Designing a minibinder against 2-C-methyl-D-erythritol 2,4-cyclodiphosphate synthase

The target is 2-C-methyl-D-erythritol 2,4-cyclodiphosphate synthase, a bacterial enzyme of isoprenoid precursor synthesis, here from the Terrabacteria group. The site spans helices and neighboring loops, where nonpolar side chains lie among polar and charged ones.

Target sequence: MIRIGQSTDIHQLVIGRKCMLGGIEIPHEKGLLGHSDADVLLHVVGEAILGALGLGDLGDHFADTNSAYKDLNSATIVQYAVNLMKKKGYHIGNIDTIILCQAPKISPYKREIKDNIALLLEVSAEDVNIKATTGENLGFIGRGEGIMAQAAVLLVKNSI

Starting binder, 91 residues: QPTRAEDEEAVLLDLEEVGEAFATFLRRVARLVRNYRREVAAAGGGVDADGETPPERRARFHRLLRNALDVFLNRVKHALKRMEAYARRHQ

The binder meets the site with two helices and the loop between them. All structures and outcomes here are computed, and none has been tested in the laboratory.

Trial 1. Q: Would R75F/H78M hurt how this binder sticks to the target? A: No, it is predicted to help, and both mutations enter the running best. In the binder's second helix, Arg75 only grazes target Thr76 and Gln79, whereas Phe75 packs against Gln79. Met78 gives up His78's packing on target Asp71 and merely brushes Leu72. The aromatic ring may fit this surface better, but the trial cannot separate the mutations.

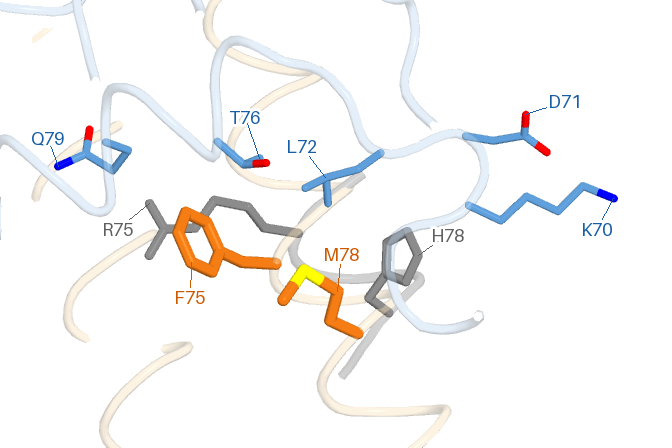
H78M and R75F near target Asp71, Leu72, Thr76 and Gln79, with old side chains gray, new ones orange and target residues blue. Throughout, dashed lines are the polar contacts of just the one model drawn; the text goes by what most predictions agree on, which may be fewer bonds.

Trial 2. Q: Is E39M/D50E likely to make the binder stickier toward the target? A: No, predicted binding is about the same, so the running best stays. Met39, in the binder's first helix, removes a negative charge near target Asp115 but makes little contact. In the binder's loop, Glu50 keeps Asp50's salt bridge to target Arg111 and adds some packing.

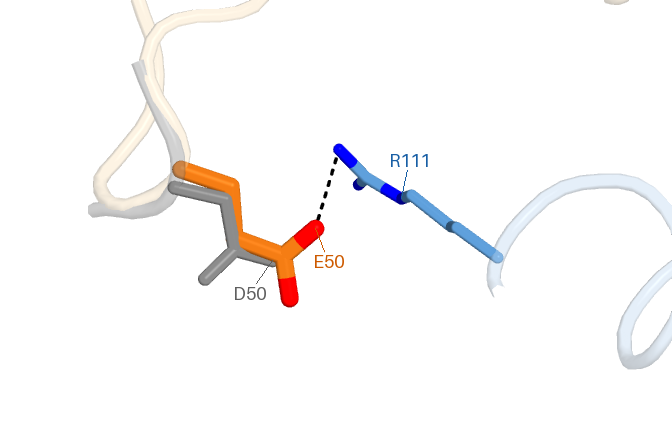
D50E beside target Arg111.

Trial 3. Q: Does R27F/D70E reduce binding to the target? A: Yes, it reduces predicted binding, and the pair is dropped. The binder's first-helix Arg27 forms a salt bridge with target Glu122, despite lying near the positive Lys86. Phe27 finds no lasting contact, and binder Arg31 also lets go of Glu122. Binder position 70 only skims target Asn73 with either acid, so the lost bridge is the likelier cause.

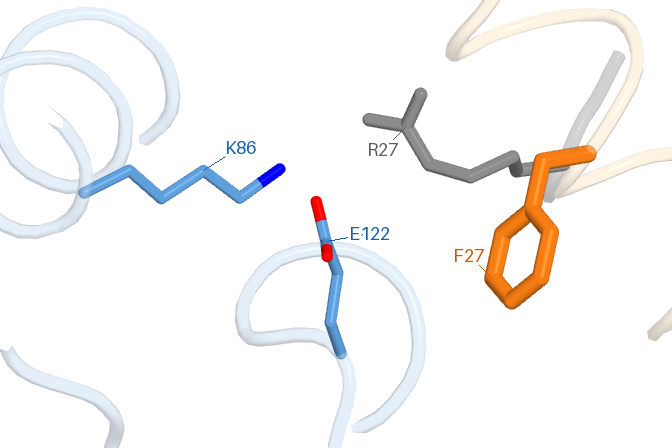
R27F with target Lys86 and Glu122.

Trial 4. Q: Hypothetically, would A21G/N74D make this binder worse at binding the target or better? A: Neither, by the prediction, and the running best is unchanged. Binder position 21 holds no steady contact before or after. In the second helix, Asn74 rests against target Asn73 and hydrogen-bonds to Thr76, while Asp74 hydrogen-bonds to Asn73 instead, apparently an even trade.

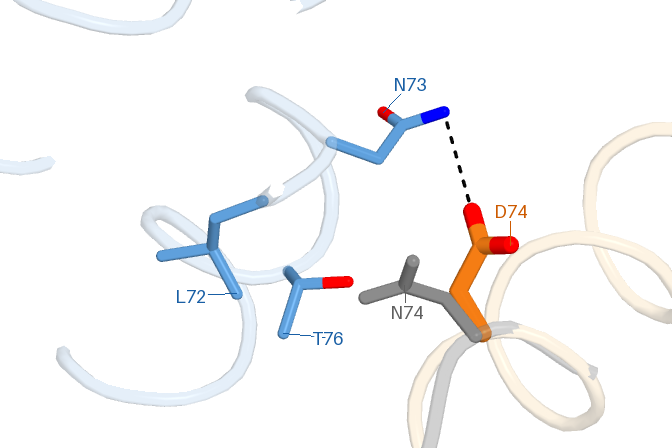
N74D with target Leu72, Asn73 and Thr76.

Trial 5. Q: Would E17D hurt the binder's hold on the target? A: No, likely no real effect, and it is not kept. In this pose, neither Glu17 nor Asp17 in the binder's first helix keeps in touch with the target, so shortening the acid has little to alter.

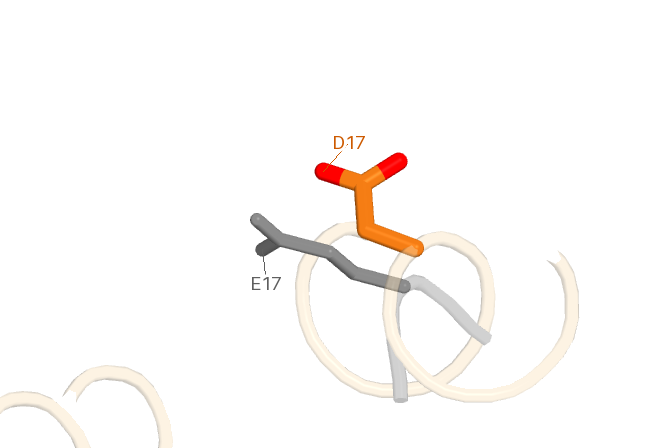
E17D, with no target residue near enough to draw.

Trial 6. Q: Is L32V/D50W likely to make the binder stickier? A: No, binding is expected to stay about level, and neither mutation is kept. The binder's shorter Val32 loses most of Leu32's contact with target Leu119, though binder Ala68 now packs there. Trp50 forfeits the salt bridge to target Arg111, perhaps tolerably because the binder's loop has other acids nearby.

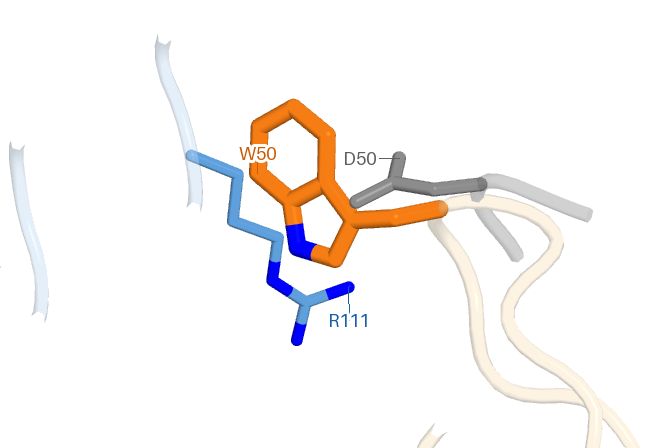
D50W beside target Arg111.

Trial 7. Q: Does E9A reduce binding? A: No, predicted binding holds, and the running best stays. Position 9, early in the binder's first helix, has no stable target contact as glutamate or alanine, so its charge seems to matter little.

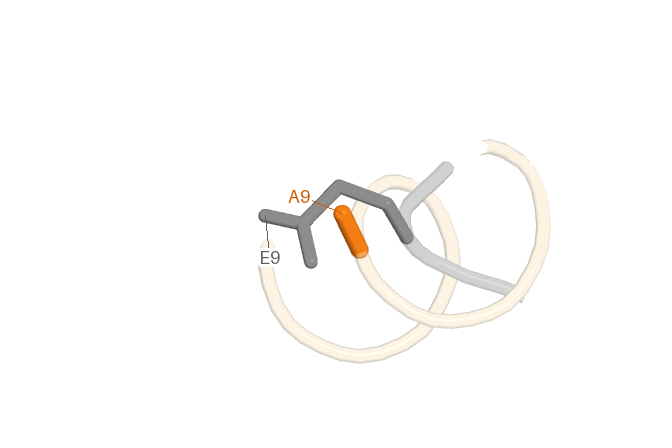
E9A, with no target residue within drawing range.

Trial 8. Q: Would R27E make this binder worse or better? A: Worse, as modelled, so it is dropped. The binder's Glu27 cannot keep the salt bridge to target Glu122 and gains none with Lys86. Binder Arg28 and Arg31 also lose hydrogen bonds to the target backbone at Leu119 and Glu122, respectively. Together with trial 3, this suggests that Arg27 helps hold its neighbors in place.

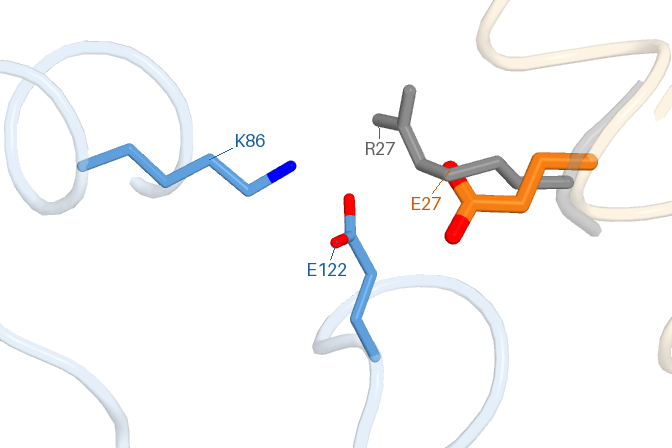
R27E with target Lys86 and Glu122.

Trial 9. Q: Would L64V/D70S hurt how this binder sticks? A: Yes, it is predicted to hurt badly, and both mutations are discarded. In the binder's second helix, Leu64 packs against target Asp115 and Asn116, while Asp70 hardly reaches Asn73. The mutant has no reliable placement, so its contacts cannot be read. Valine, being shorter and less suited to helices, is a plausible but unproven cause.

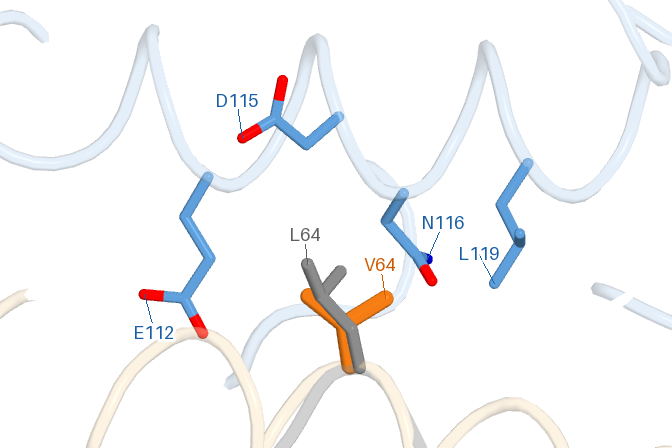
L64V with target Glu112, Asp115, Asn116 and Leu119.

Trial 10. Q: Is L64N likely to make the binder stickier? A: No, likely far less sticky, so Leu64 stays. This mutation alone leaves the binder's position on the target uncertain. Asparagine is close to leucine in size but polar and a poorer helix former. Although target Asp115 and Asn116 are polar, the spot seems to need leucine's nonpolar shape or its support for the helix.

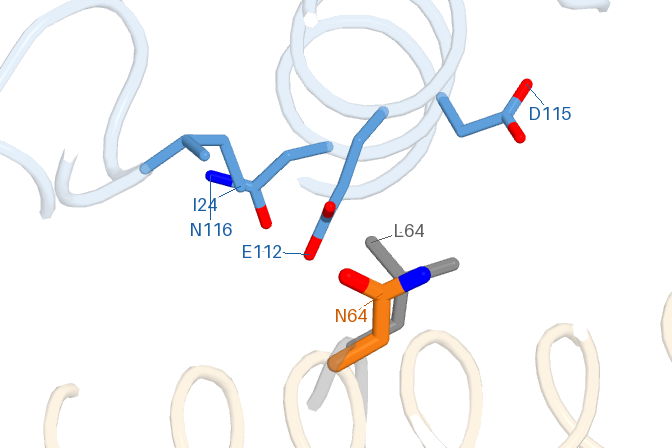
L64N with target Ile24, Glu112, Asp115 and Asn116.

Trial 11. Q: Does T24S/N74F reduce binding to the target? A: No, it increases predicted binding, and the pair joins the running best. The binder's first-helix Ser24, like Thr24, lies just within reach of target Gln79 and Glu122. Phe74 trades asparagine's polar contacts for packing on target Leu72 and Thr76, and binder Leu64 gains contact with target Leu119. This trial alone does not show which mutation helps.

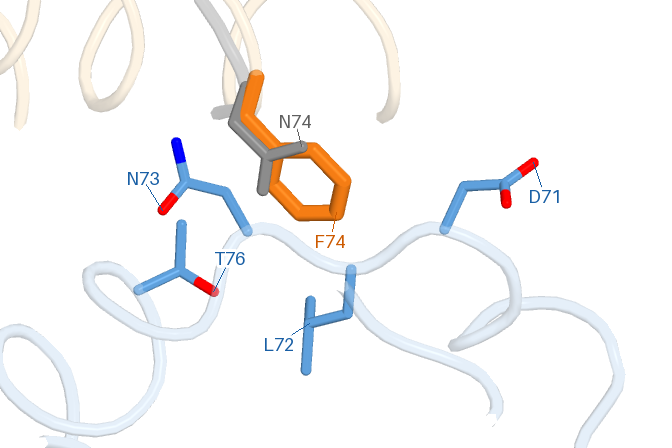
N74F with target Asp71, Leu72, Asn73 and Thr76.

Trial 12. Q: Hypothetically, would F74N make this binder worse or better? A: Better, in the prediction, and it is carried forward. The binder's restored Asn74 lies against target Asn73 rather than Leu72 and Thr76. Binder Ala21 gains packing on target Gln79, and binder Val71 on Ala75 and Leu120. Only T24S now separates this design from that of trial 1, so the serine earns the credit, perhaps because losing a methyl group lets the helix settle closer.

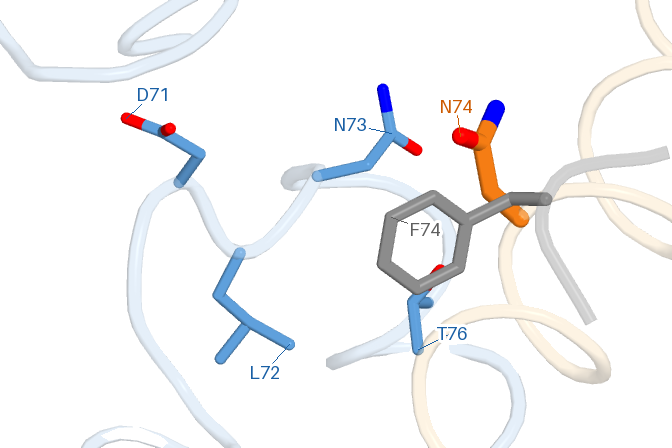
F74N with target Asp71, Leu72, Asn73 and Thr76.

Trial 13. Q: Would E17D, made on the present running best, hurt binding? A: No, it should help, actually, and it is kept. Unlike in trial 5, binder Glu17 now reaches the target, with a hydrogen bond to Asn83 and a salt bridge to Lys87. Asp17 keeps the bridge and bonds to Asn83 through backbone, while binder Arg82 gains a hydrogen bond to target Tyr69. The shorter acid may fit better now that this part of the helix is engaged.

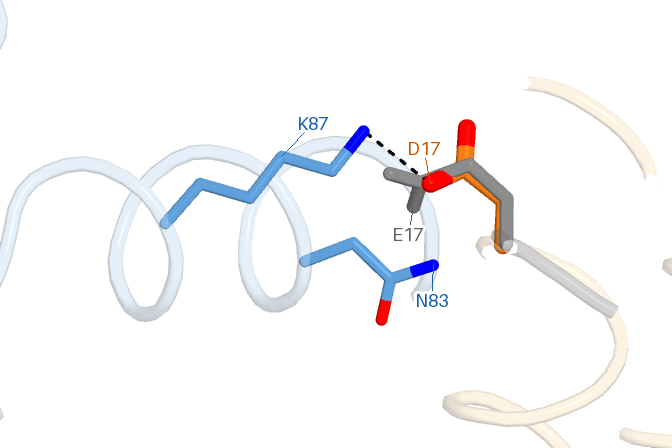
E17D with target Asn83 and Lys87.

Trial 14. Q: Is E20M/M78H likely to make the binder stickier? A: No, likely unchanged, and the running best stands. The binder's Met20 extends Glu20's packing on target Asn83 to Lys86 and Lys87. His78 keeps Met78's contact with target Leu72 but loses Tyr69 and Thr76, and binder Lys81 and Arg82 lose their hold on the same target loop. Gains on one helix may offset losses on the other.

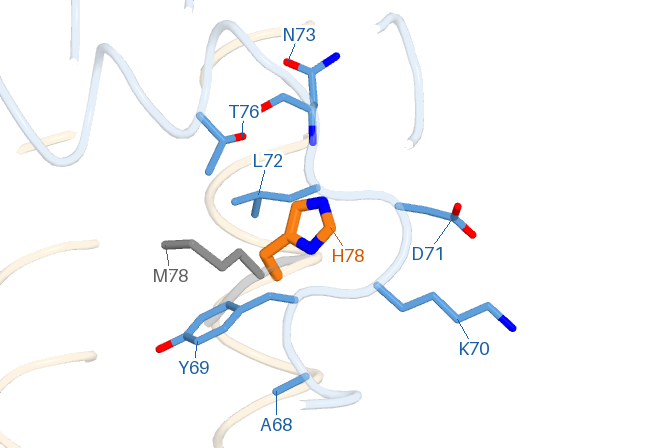
M78H with target residues including Tyr69, Leu72 and Thr76.

Trial 15. Q: Does R28Y/R82M reduce binding? A: Yes, predicted binding falls sharply, and the pair is dropped. Binder Arg28 hydrogen-bonds to target Gln79 and to the backbone of Leu119 and Leu120, while lying against both leucines. Binder Arg82 packs and hydrogen-bonds with target Tyr69. The mutant settles into no dependable pose. Tyrosine probably cannot reproduce Arg28's network, though R82M may share the blame.

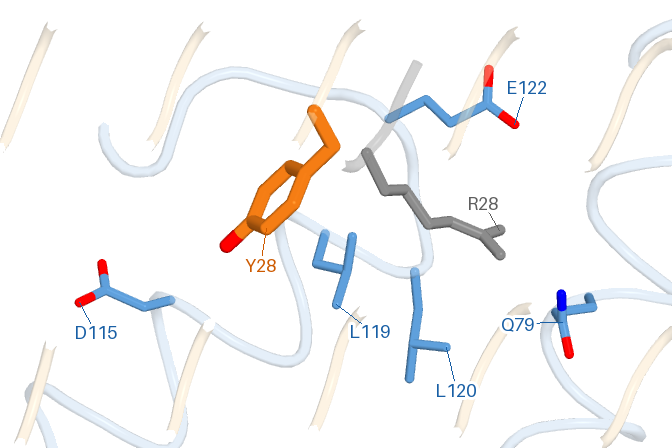
R28Y with target Gln79, Leu119, Leu120 and Glu122.

Trial 16. Q: Would F75L make this binder worse or better? A: Far worse, by the prediction, so Phe75 stays. The binder's ring lies against target Thr76, Gln79 and Tyr80, whereas Leu75 holds no steady contact. Binder Asp17 and Ala21 lose their target contacts too. Being nonpolar is apparently not enough here, and the ring's reach and flat face may help seat both helices.

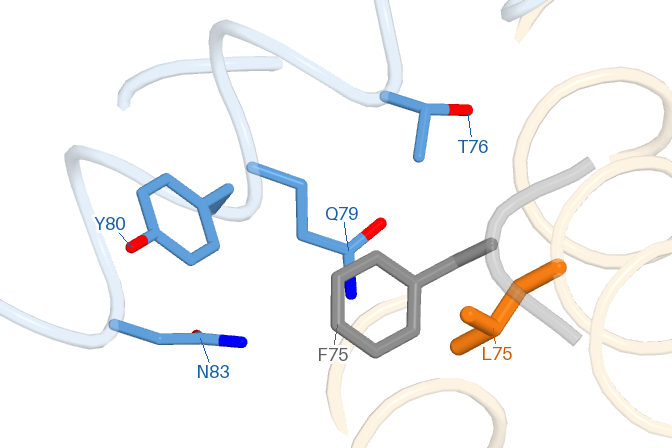
F75L with target Thr76, Gln79, Tyr80 and Asn83.

Trial 17. Q: Would S24P hurt how this binder sticks? A: Yes, a large loss is predicted, and it is discarded. Binder Ser24 now hydrogen-bonds to target Gln79 and Glu122, while Pro24 only rests against Gln79. Proline lacks the hydroxyl and can kink a helix, which may explain why binder Asp17 and Ala21 also come away from the target.

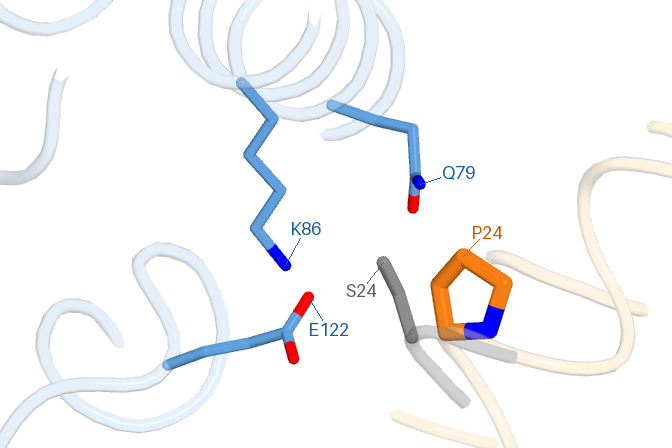
S24P with target Gln79, Lys86 and Glu122.

Trial 18. Q: Is D48W/R60W likely to make the binder stickier? A: No, likely less sticky, and neither mutation is kept. In the binder's loop, Trp48 loses Asp48's salt bridge to target Arg111, and the bridges from Asp50 and Glu52 go too. Binder Trp60 packs on target Arg111 and Glu112 and hydrogen-bonds to the latter, but lacks Arg60's bridge to Asp115. The new contacts seem not to repay the lost charge pairing.

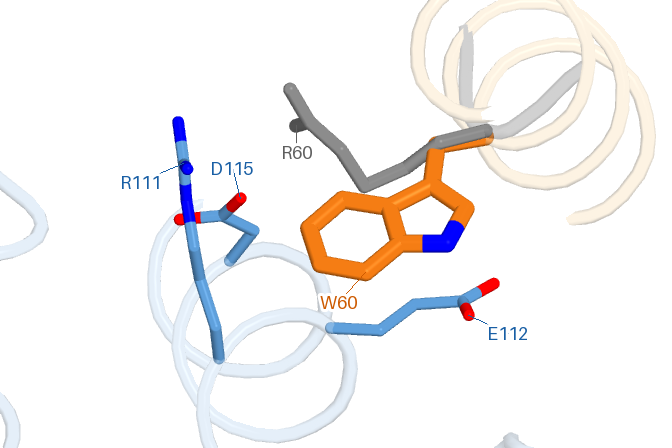
R60W with target Arg111, Glu112 and Asp115.

The best design overall is that of trial 13, carrying E17D/T24S/R75F/H78M. It is predicted to bind far better than the start, with a confidently modelled interface.

Final sequence: QPTRAEDEEAVLLDLEDVGEAFASFLRRVARLVRNYRREVAAAGGGVDADGETPPERRARFHRLLRNALDVFLNFVKMALKRMEAYARRHQ

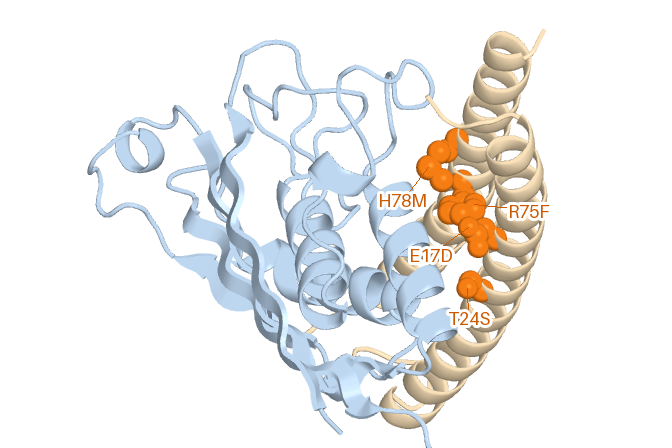
The final complex, with the target pale blue, the binder pale orange and side chains that differ from the start as orange spheres.

What does this target want from a binder? The predictions favor an aromatic ring at binder position 75 against target Thr76, Gln79 and Tyr80, and leucine at binder position 64 against target Asn116 and Leu119. On the binder's first helix, they favor a small hydroxyl side chain at 24 between target Gln79 and Glu122, arginine at 27 for Glu122 and, once the helix is in reach, aspartate at 17 for Lys87. Arginine at 28 is probably important too, though it is never changed alone.

Around this core, the predictions favor keeping the binder's acidic loop facing target Arg111 and its Arg60 facing Asp115, although loop position 50 tolerates change. At binder position 74, they prefer asparagine to phenylalanine. The choices to avoid in the binder are proline at 24, charge reversal at 27, asparagine at 64 and leucine at 75, with probable costs also from phenylalanine at 27, tyrosine at 28 and valine at 64.